# Tuning an antibody Fv against a phage minor tail protein

The target, a minor tail protein from Caudoviricetes: MSLEEVENTRMIRTEHGWIPEPELDPAWPDLVKLRWNAALIRDETGLSVTVHEANYSIGGVQQTGWYSVRLRYGMTSSVSVAHSYDSAWTYLNGIRAGAQAVQNQ

The starting antibody Fv: VH: EVQLVESGGGLIQPGGSLRLSCAASGLFIDDYDMHWVRQAPGKGLEWVSVLYDDGKTYYADSVKGRFTISRNNSKNTLYLQMNSLRAEDTAIYYCARDLGLAADSWGQGTLVTVSS VL: DIQMTQSPSSVSASVGDRVTITCRASQGISNYLAWYQQKPGKAPQLLIYAASRLKSGVPPRFSGSGSGTDFTLTITSLQPEDFASYYCQQVNYGSPKTFGGGTKVEIK

This is the structural model for those sequences.
């Protein structure tokens, strides 16, 4: 039985080619995982990117599991719309890819 | 350029109180998790407290109930309110910015001496 | 709480030597480990995060390895500026961010 166990590894693009996404502790909250990706982007690109909860209420009931991504540069900033975990992860990887493309010009 | 500058240290008697400040420049303090870390003379590093960017706080057991971490975003300043000070609280206190994986920027530290 | 056991507590070495420092966590911490360098009278400085990733500007003679419970910092050719104290730290969310006891690297 266990011979079919296959580790899924997501890959990300860097200046040195494709590398596996860093291993995350599955017990960490989703927000912590997103902030870890943001920290890698800050180290890799120098961009001041951060992740925050963007929860909202419907009829007095808190809707959890929503996130926004903030970019700050100089005295200005931008904040994304609210994202699910997977959407926020993809958004962060898009920021990384965009920054790396500009740096390669 | 990121800079963190601690102040408010000094000599205090056991049972006394002090408030430490950490003034930040080159970053918005509410964007990051911020830490206090201390180092007793001749000893290693000891983590004291974190203030997460969402406002949640955590403390080392040795200071829980006596120390309070906080910030003022309009002054871009982190604080550590220290009450009921003990001799074992004598240390250099550093503030540090956490990029999410590790503290990448540190202040120069401020000395707190708790002695009769 | 997660205990971090760092060894050796000190090492005497010469310029050009290879230095190896180890850190052991009392329970698994995946790769959530950082290494810091501290020179006398100075604040600590980050060397390595996520167990093996060098902070920007850190010379490539520094390397980190390990995951789970056992971690290693290696300096492959010790330079005069590397005589300092080194600390590991576990950085799991929601727990004390425990440091190892430190390793002092001294000139022989």
């Amino acid at each position: 039985m266990s011979l079919e166990e296959v580790e899924n590894t997501r890959m990300i693009r860097t200046e040195h080619g494709w590398i596996p996404e860093p291993e995350l502790d599955p017990a960490w909250p989703d927000l912590v995982k997103l902030r870890w990706n943001a920290a890698l982007i800050r180290d890799e690109t120098g961009l001041s990117v951060t992740v925050h909860e963007a929860n909202y209420s419907i009829g007095g009931v808190q809707q959890t599991g929503w996130y926004s991504v903030r970019l700050r540069y100089g005295m200005t900033s931008s904040v994304s719309v609210a994202h699910s975990y997977d959407s926020a992860w993809t958004y962060l990887n898009g920021i990384r890819a965009g920054a790396q493309a500009v740096q390669n010009q | 350029e990121v800079q963190l500058v601690e102040s408010g240290g000094g000599l205090i008697q056991p049972g006394g109180s002090l408030r430490l400040s950490c003034a930040a420049s080159g970053l918005f303090i509410d964007d990051y998790d911020m830490h206090w870390v201390r180092q007793a003379p001749g000893k290693g590093l000891e983590w004291v407290s974190v203030l997460y960017d969402d406002g949640k706080t955590y403390y080392a057991d040795s200071v829980k109930g006596r120390f309070t971490i906080s910030r003022n975003n309009s002054k871009n300043t982190l604080y550590l309110q220290m009450n009921s000070l003990r001799a074992e609280d004598t240390a250099i206190y550093y503030c540090a910015r956490d990029l999410g994986l590790a503290a990448d920027s540190w202040g120069q530290g401020t000395l707190v001496t708790v002695s009769s | 709480d997660i205990q971090m056991t760092q060894s050796p507590s000190s090492v005497s070495a010469s310029v050009g030597d290879r230095v190896t420092i180890t850190c052991r966590a009392s329970q698994g911490i995946s790769n959530y480990l950082a290494w810091y360098q501290q020179k006398p009278g100075k604040a600590p400085q980050l060397l390595i995060y996520a167990a093996s990733r060098l902070k920007s500007g850190v010379p490539p003679r520094f390397s980190g390895s390990g995951s789970g419970t056992d971690f290693t910092l290696t300096i492959t050719s010790l330079q005069p500026e590397d005589f300092a104290s080194y600390y590991c730290q576990q950085v799991n969310y929601g727990s004390p961010k425990t440091f190892g006891g430190g390793t002092k690297v001294e000139i022989k």

The site has a helical stretch (L31, V32, R35, W36, A39, R42), strands carrying T50 to E53, R70 and R72, and loops that include E15, P22, D25, W28 and G74. Antibody residues are marked VH or VL and numbered sequentially along each chain; unmarked residues are the target's.

Every structure and outcome here comes from a predictive model, and none from the bench. Each trial makes replacements in the parent, the best design so far, and is compared with it.

## Trial 1: VH D33E / VL N31T/K55R

These conservative replacements fall in CDR-H1, L1 and L2. The model cannot place the starting Fv reliably, so the old residues have no assignable partners. Predicted binding is essentially unchanged, and the parent stays. The placement remains uncertain, leaving no contacts to interpret.

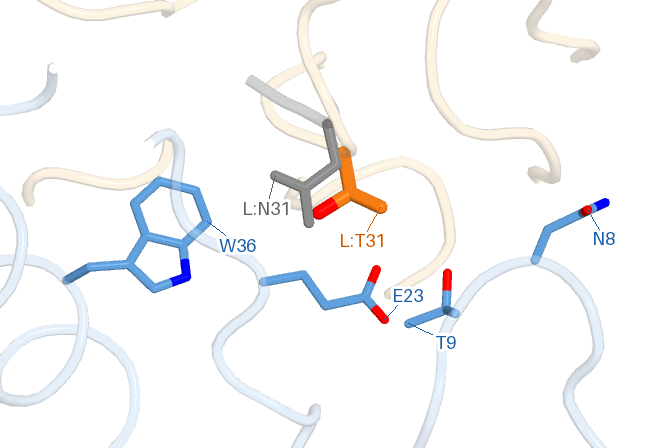
VL N31T with N8, T9, E23 and W36, showing the old side chain in gray, the new one in orange and target residues in blue. Only one of the repeated predictions is pictured each time, with dashes for its possible hydrogen bonds; the description keeps to bonds found in a majority of the models.

## Trial 2: VL Y32L/A50G

Both replacements shrink a side chain, in CDR-L1 and L2, where the parent's contacts are still undefined. The variant is more likely to bind, by the model, and becomes the parent. It settles into a defined orientation, with VL L32 against W28 and W36 and VL G50 just grazing W36. Less bulk may let the tryptophans approach, though the two contributions cannot be separated.

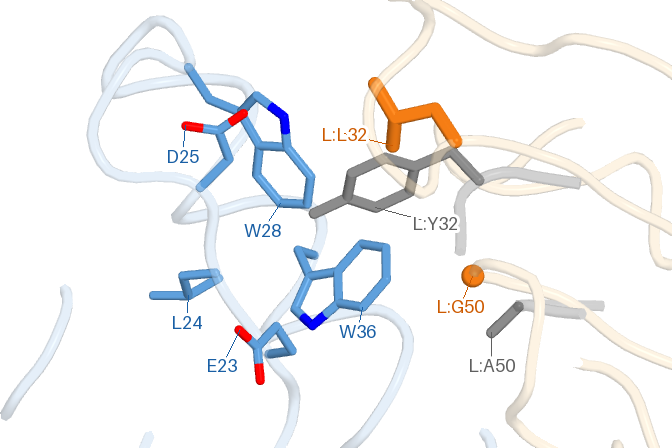
VL Y32L/A50G with D25, W28 and W36.

## Trial 3: VL Y93V

In CDR-L3, VL Y93 rests on P29 and V32. With valine the modelled interaction holds about level, and the parent is kept. VL V93 only brushes V32, and VH L101 loses A39, so these contacts seem to add little at this stage.

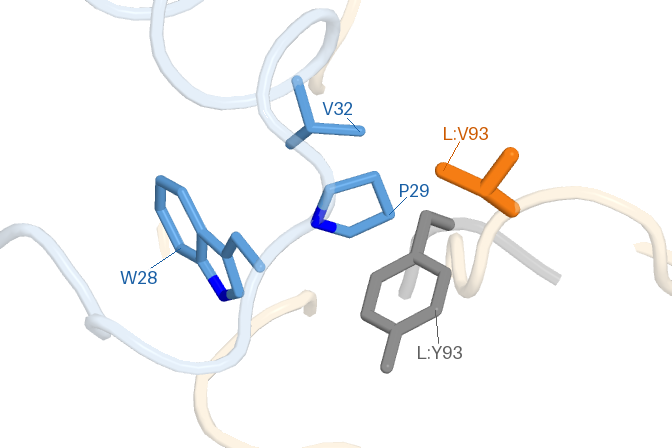
VL Y93V with W28, P29 and V32.

## Trial 4: VH F28Y/D33E

In CDR-H1, VH F28 lies against R72 and VH D33 hardly reaches R35. The pair is predicted to bind about as well as the parent and is dropped. Yet the tyrosine adds a hydrogen bond to the G74 backbone, the glutamate forms a salt bridge with R35, and VH D53 meets H52. The contacts do not explain the flat result.

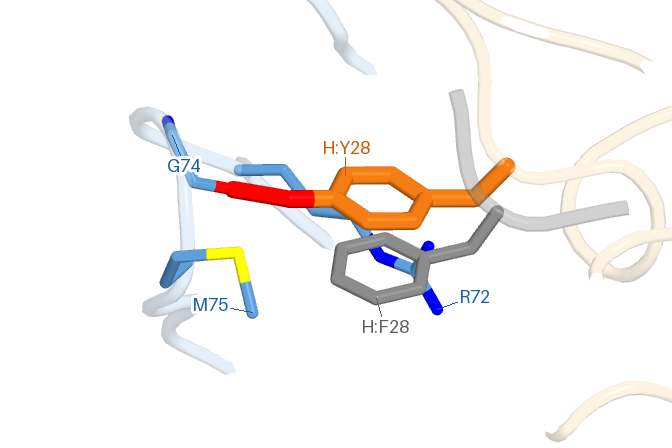
VH F28Y with R72, G74 and M75.

## Trial 5: VH F28Y/L99M / VL N31S

VH F28 contacts R72, VH L99 in CDR-H3 lies on A39 and R42, and VL N31 leans on W28. The modelled interaction gets stronger, and all three replacements carry forward.

VH Y28 stays on R72, while VH M99 keeps A39 and hydrogen-bonds to R42 through its backbone. VL S31 hydrogen-bonds to D25 and W28, using its backbone as well for D25. That polar anchoring is a plausible source of the gain, but much else moves: VH L101 trades A39 for W28, VL R53 pairs with E23, and contacts with L40 and S48 disappear.

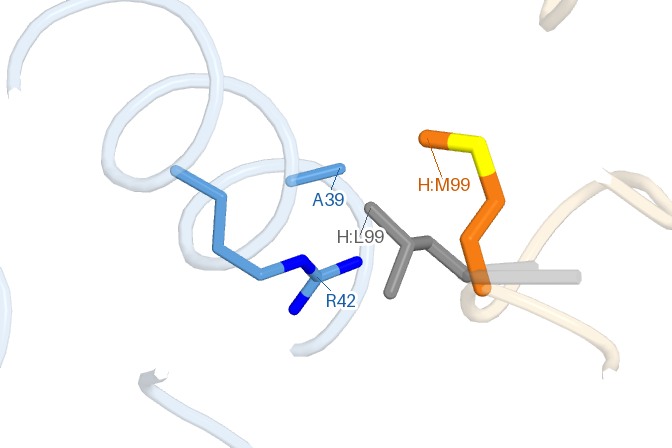
VH L99M with A39 and R42.

## Trial 6: VH D30E/D33E

Each CDR-H1 acid grows by a methylene. VH D30 sits at the fringe of H52, R70 and R72, while VH D33 by now pairs with R35. This design is predicted to bind better and takes over as parent. VH E30 reaches R72 in a salt bridge and VH E33 keeps the one with R35. The new ion pair is the likelier cause, apparently outweighing the loss of VL R53's pairing with E23 and VH D31's packing on R72.

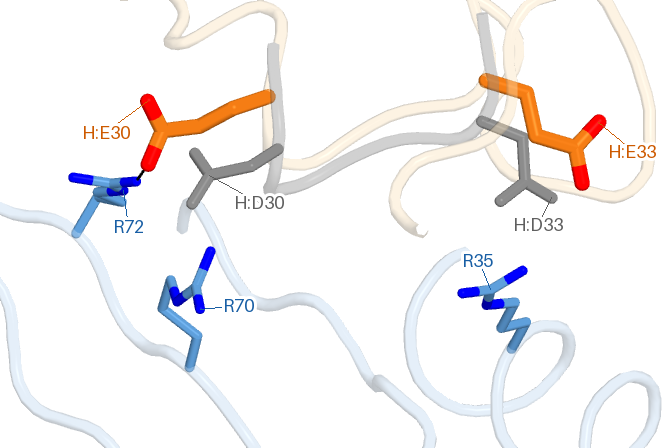
VH D30E/D33E with R35, R70 and R72.

## Trial 7: VH D54S / VL S95G

VH D54 in CDR-H2 sits close to the like-charged E53, and VL S95 in CDR-L3 has no lasting partner. By the model, binding becomes more likely, so both replacements stay. Neither new residue makes a stable contact. Relief of repulsion is the simplest reading, although glycine could also alter the CDR-L3 backbone.

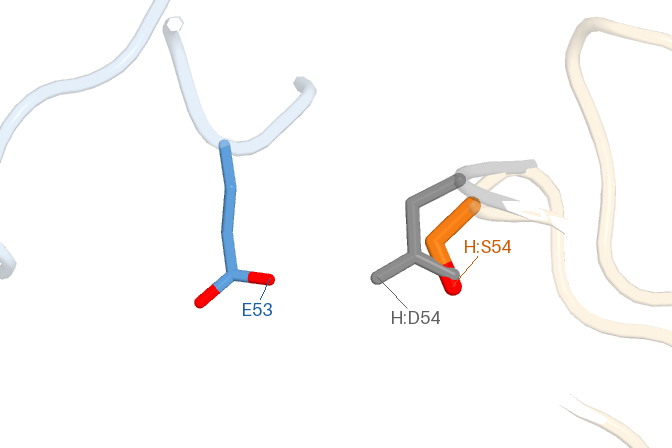
VH D54S with E53.

## Trial 8: VH Y28F/D53G

VH Y28 lies on R72 and now hydrogen-bonds to the G74 backbone. VH D53, in CDR-H2, forms a salt bridge with R35 and both packs against and hydrogen-bonds to H52. The modelled interaction gets much weaker, and the variant is discarded. Phenylalanine keeps R72 but cannot bond to G74, and glycine gives up all the aspartate's contacts, which is probably the larger loss.

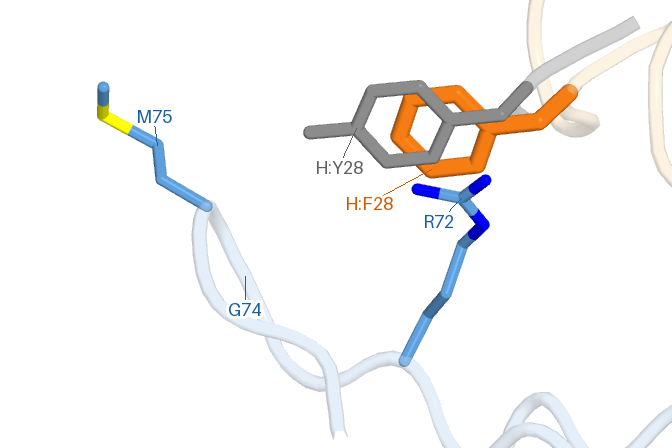
VH Y28F with R72, G74 and M75.

## Trial 9: VL G50D

VL G50 makes only glancing contact with W28. Aspartate leaves predicted binding about where it was, and the parent stands. It packs against and hydrogen-bonds to W36, but the Fv shifts. Contacts form with R42 and A39, while VH E33 loses R35, VH L101 loses W28 and VL S31 loses a hydrogen bond to D25. Gains and losses appear to cancel.

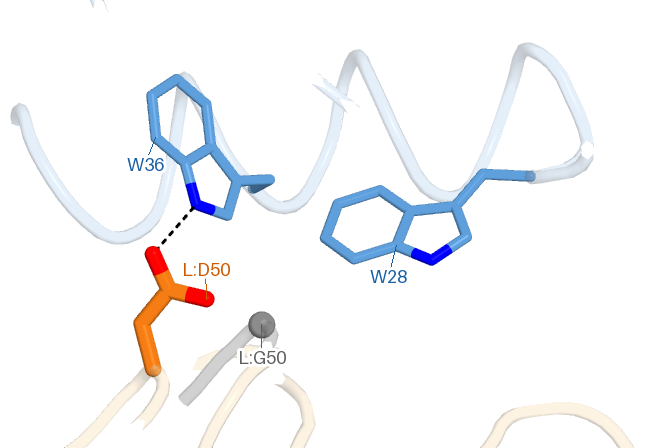
VL G50D with W28 and W36.

## Trial 10: VH Y28F/D53R / VL R53Y

VH Y28 holds R72 and G74, VH D53 holds R35 and H52, and VL R53 in CDR-L2 skims W36. The result is far less likely to bind, by the model, and is set aside. VH R53 keeps H52 and bonds to the V51 backbone, but brings a positive charge up to R35, the likeliest problem. VH F28 exchanges G74 for M75, and any benefit of VL Y53 lying on P22 and W36 is hidden.

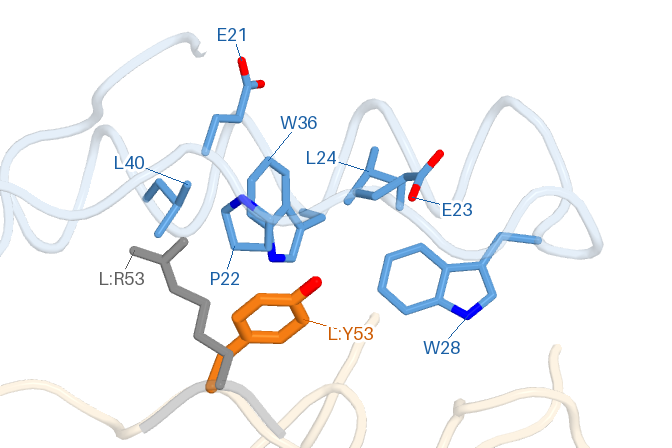
VL R53Y with P22, W28 and W36.

## Trial 11: VH E30D / VL L32Y

Both positions return to their starting residues, from a VH E30 paired with R72 and a VL L32 resting on W28. Predicted binding is much worse, so the parent remains. The shorter acid loses its salt bridge. The tyrosine touches W28 and V32, but its neighbor VL S31 loses the hydrogen bond to W28, perhaps through crowding. Either change could account for the drop.

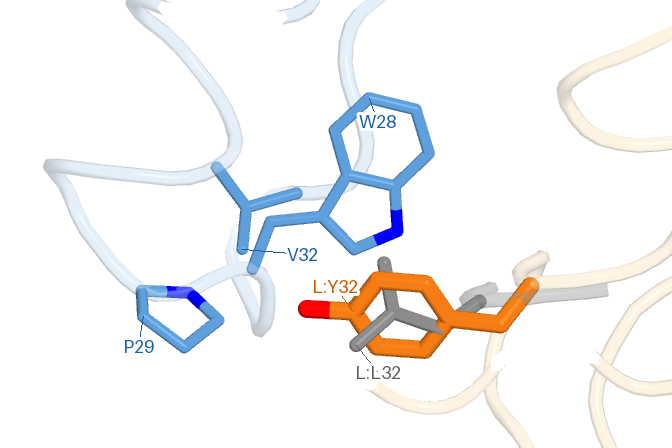
VL L32Y with W28, P29 and V32.

## Trial 12: VH D53T / VL S30N

VH D53 links R35 and H52, and VL S30 in CDR-L1 hovers near D25, A27 and W28. The modelled interaction weakens sharply, and neither replacement is kept. Threonine hydrogen-bonds to R35 but loses the ion pair and H52. VL N30 bonds to W28 through its backbone, while VL S31 loses hydrogen bonds to D25 and W28. Both regions are disturbed, so the cost may be shared.

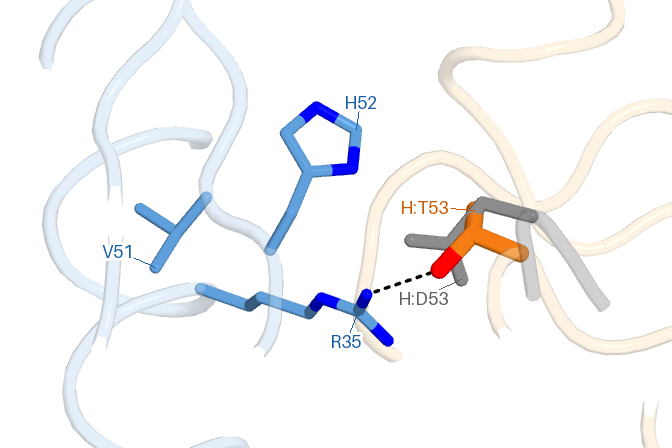
VH D53T with R35, V51 and H52.

## Trial 13: VL S31E/L32D/G50S

VL S31 bonds to D25 and W28, VL L32 packs against W28, and VL G50 lies at that ring's edge. The variant is predicted to bind far worse and is abandoned. The model can no longer place it reliably. Presumably acids are poorly suited beside D25 and in place of a leucine covering an indole.

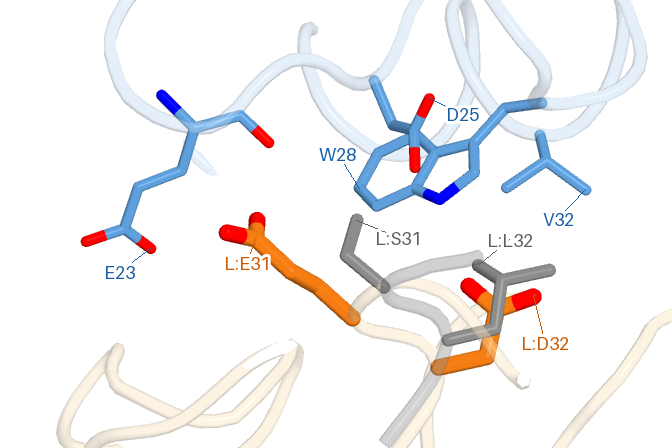
VL S31E/L32D with E23, D25, W28 and V32.

## Trial 14: VH D53Q / VL Y49Q

Glutamine goes in for VH D53, the partner of R35 and H52, and for framework VL Y49, which lightly touches W36, L40 and D43. The model finds binding about equally likely, and the parent is retained. VH Q53 hydrogen-bonds to R35, H52 and the V51 backbone and still packs against H52. A neutral residue may therefore serve if it holds both partners. However, VL Q49 on W36, VH D31 on H52 and VH M99 on R42 could be compensating.

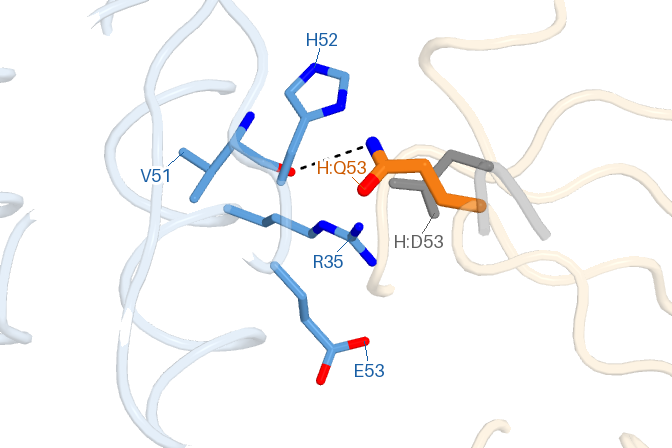
VH D53Q with R35, V51, H52 and E53.

## Trial 15: VH D31Y / VL G50K

VH D31 in CDR-H1 rests on T50 and forms salt bridges with R70 and R72; VL G50 grazes W28. The design is much less likely to bind, by the model, and goes no further. No dependable placement survives. Tyrosine cannot neutralize the arginines, and a long lysine may fit badly beside the tryptophans, but neither is tested alone.

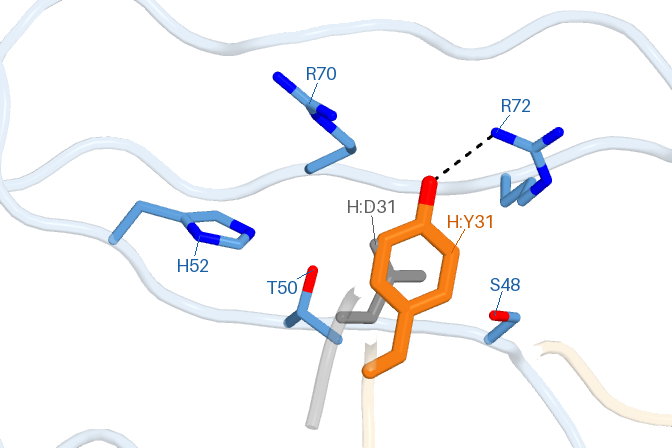
VH D31Y with T50, H52, R70 and R72.

## Trial 16: VL R53M

VL R53, without its earlier partner E23, makes only slight contact with W36. With methionine the modelled interaction gets stronger, and this becomes the parent. VL M53 packs against P22 and W28. The gain belongs to this one replacement, probably because a flexible nonpolar chain suits those rings better than an unpaired charge.

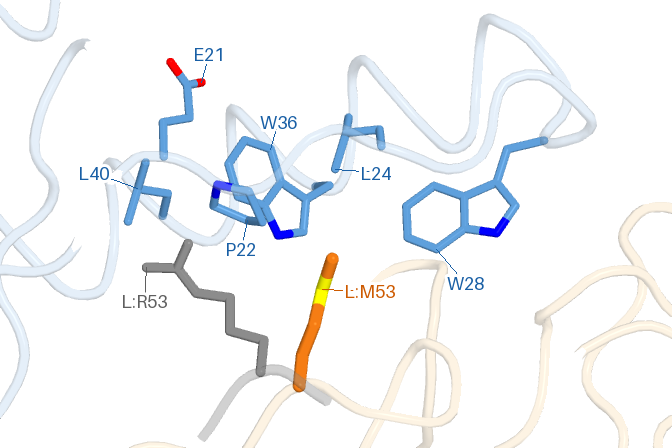
VL R53M with P22, W28 and W36.

## Trial 17: VH D53G / VL M53L/Y93E

VH D53 engages R35 and H52, VL M53 spans P22 and W28, and VL Y93 now lies on L31. The combination is predicted to bind worse and is not kept. Glycine again has no lasting contacts, leucine reaches P22 but not W28, and glutamate sits against the nonpolar P29. Each could contribute.

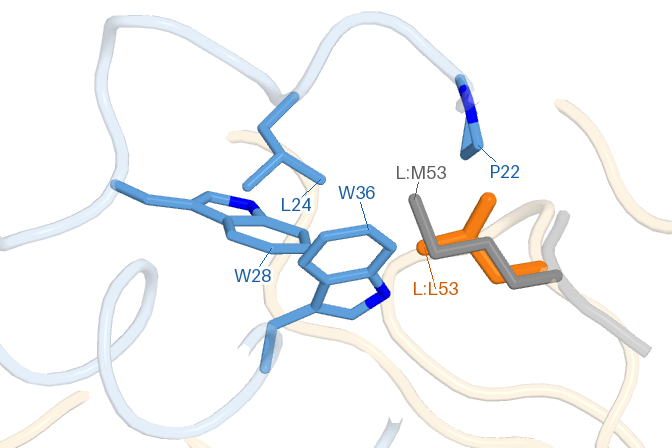
VL M53L with P22, L24, W28 and W36.

## The resulting design

The best design overall comes from trial 16: VH: EVQLVESGGGLIQPGGSLRLSCAASGLYIEDYEMHWVRQAPGKGLEWVSVLYDSGKTYYADSVKGRFTISRNNSKNTLYLQMNSLRAEDTAIYYCARDMGLAADSWGQGTLVTVSS VL: DIQMTQSPSSVSASVGDRVTITCRASQGISSLLAWYQQKPGKAPQLLIYGASMLKSGVPPRFSGSGSGTDFTLTITSLQPEDFASYYCQQVNYGGPKTFGGGTKVEIK

It carries VH F28Y/D30E/D33E/D54S/L99M and VL N31S/Y32L/A50G/R53M/S95G. It is predicted to bind far better than the start, and the model is confident of its interface.

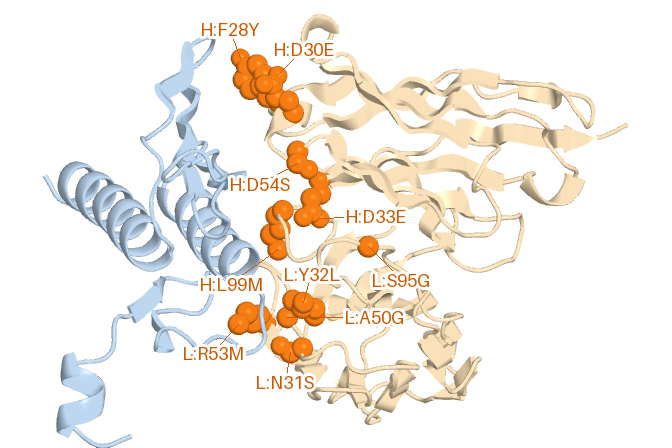
The final complex, with the target in pale blue, the Fv in pale orange and side chains that differ from the start as orange spheres.

## What this target wants

On the basic patch, the predictions favor VH acids with enough reach: E30 for R72, D31 for R70 and R72, and E33 and D53 for R35. VH 53 seems to need a polar side chain that engages both R35 and H52, with glutamine a possible alternative. VH Y28 adds packing on R72 and a hydrogen bond to G74, and VH Y32 covers T50.

Around P22, W28, V32 and W36, they favor mostly nonpolar packing from VH L101, VL L32, VL Y49 and VL M53, with a small polar VL S31 bonding to D25 and W28. VL S56 and VL G57 add hydrogen bonds to E15 in the final model. VL 93 tolerates valine, and VL 50 accepts glycine or aspartate.

The predictions argue against an acid at VH 54 beside E53, a base or a side chain that abandons H52 at VH 53, loss of the acid at VH 31, and acids at VL 31 and 32. Most of these preferences are inferred from combined replacements; only the gain from VL R53M is isolated.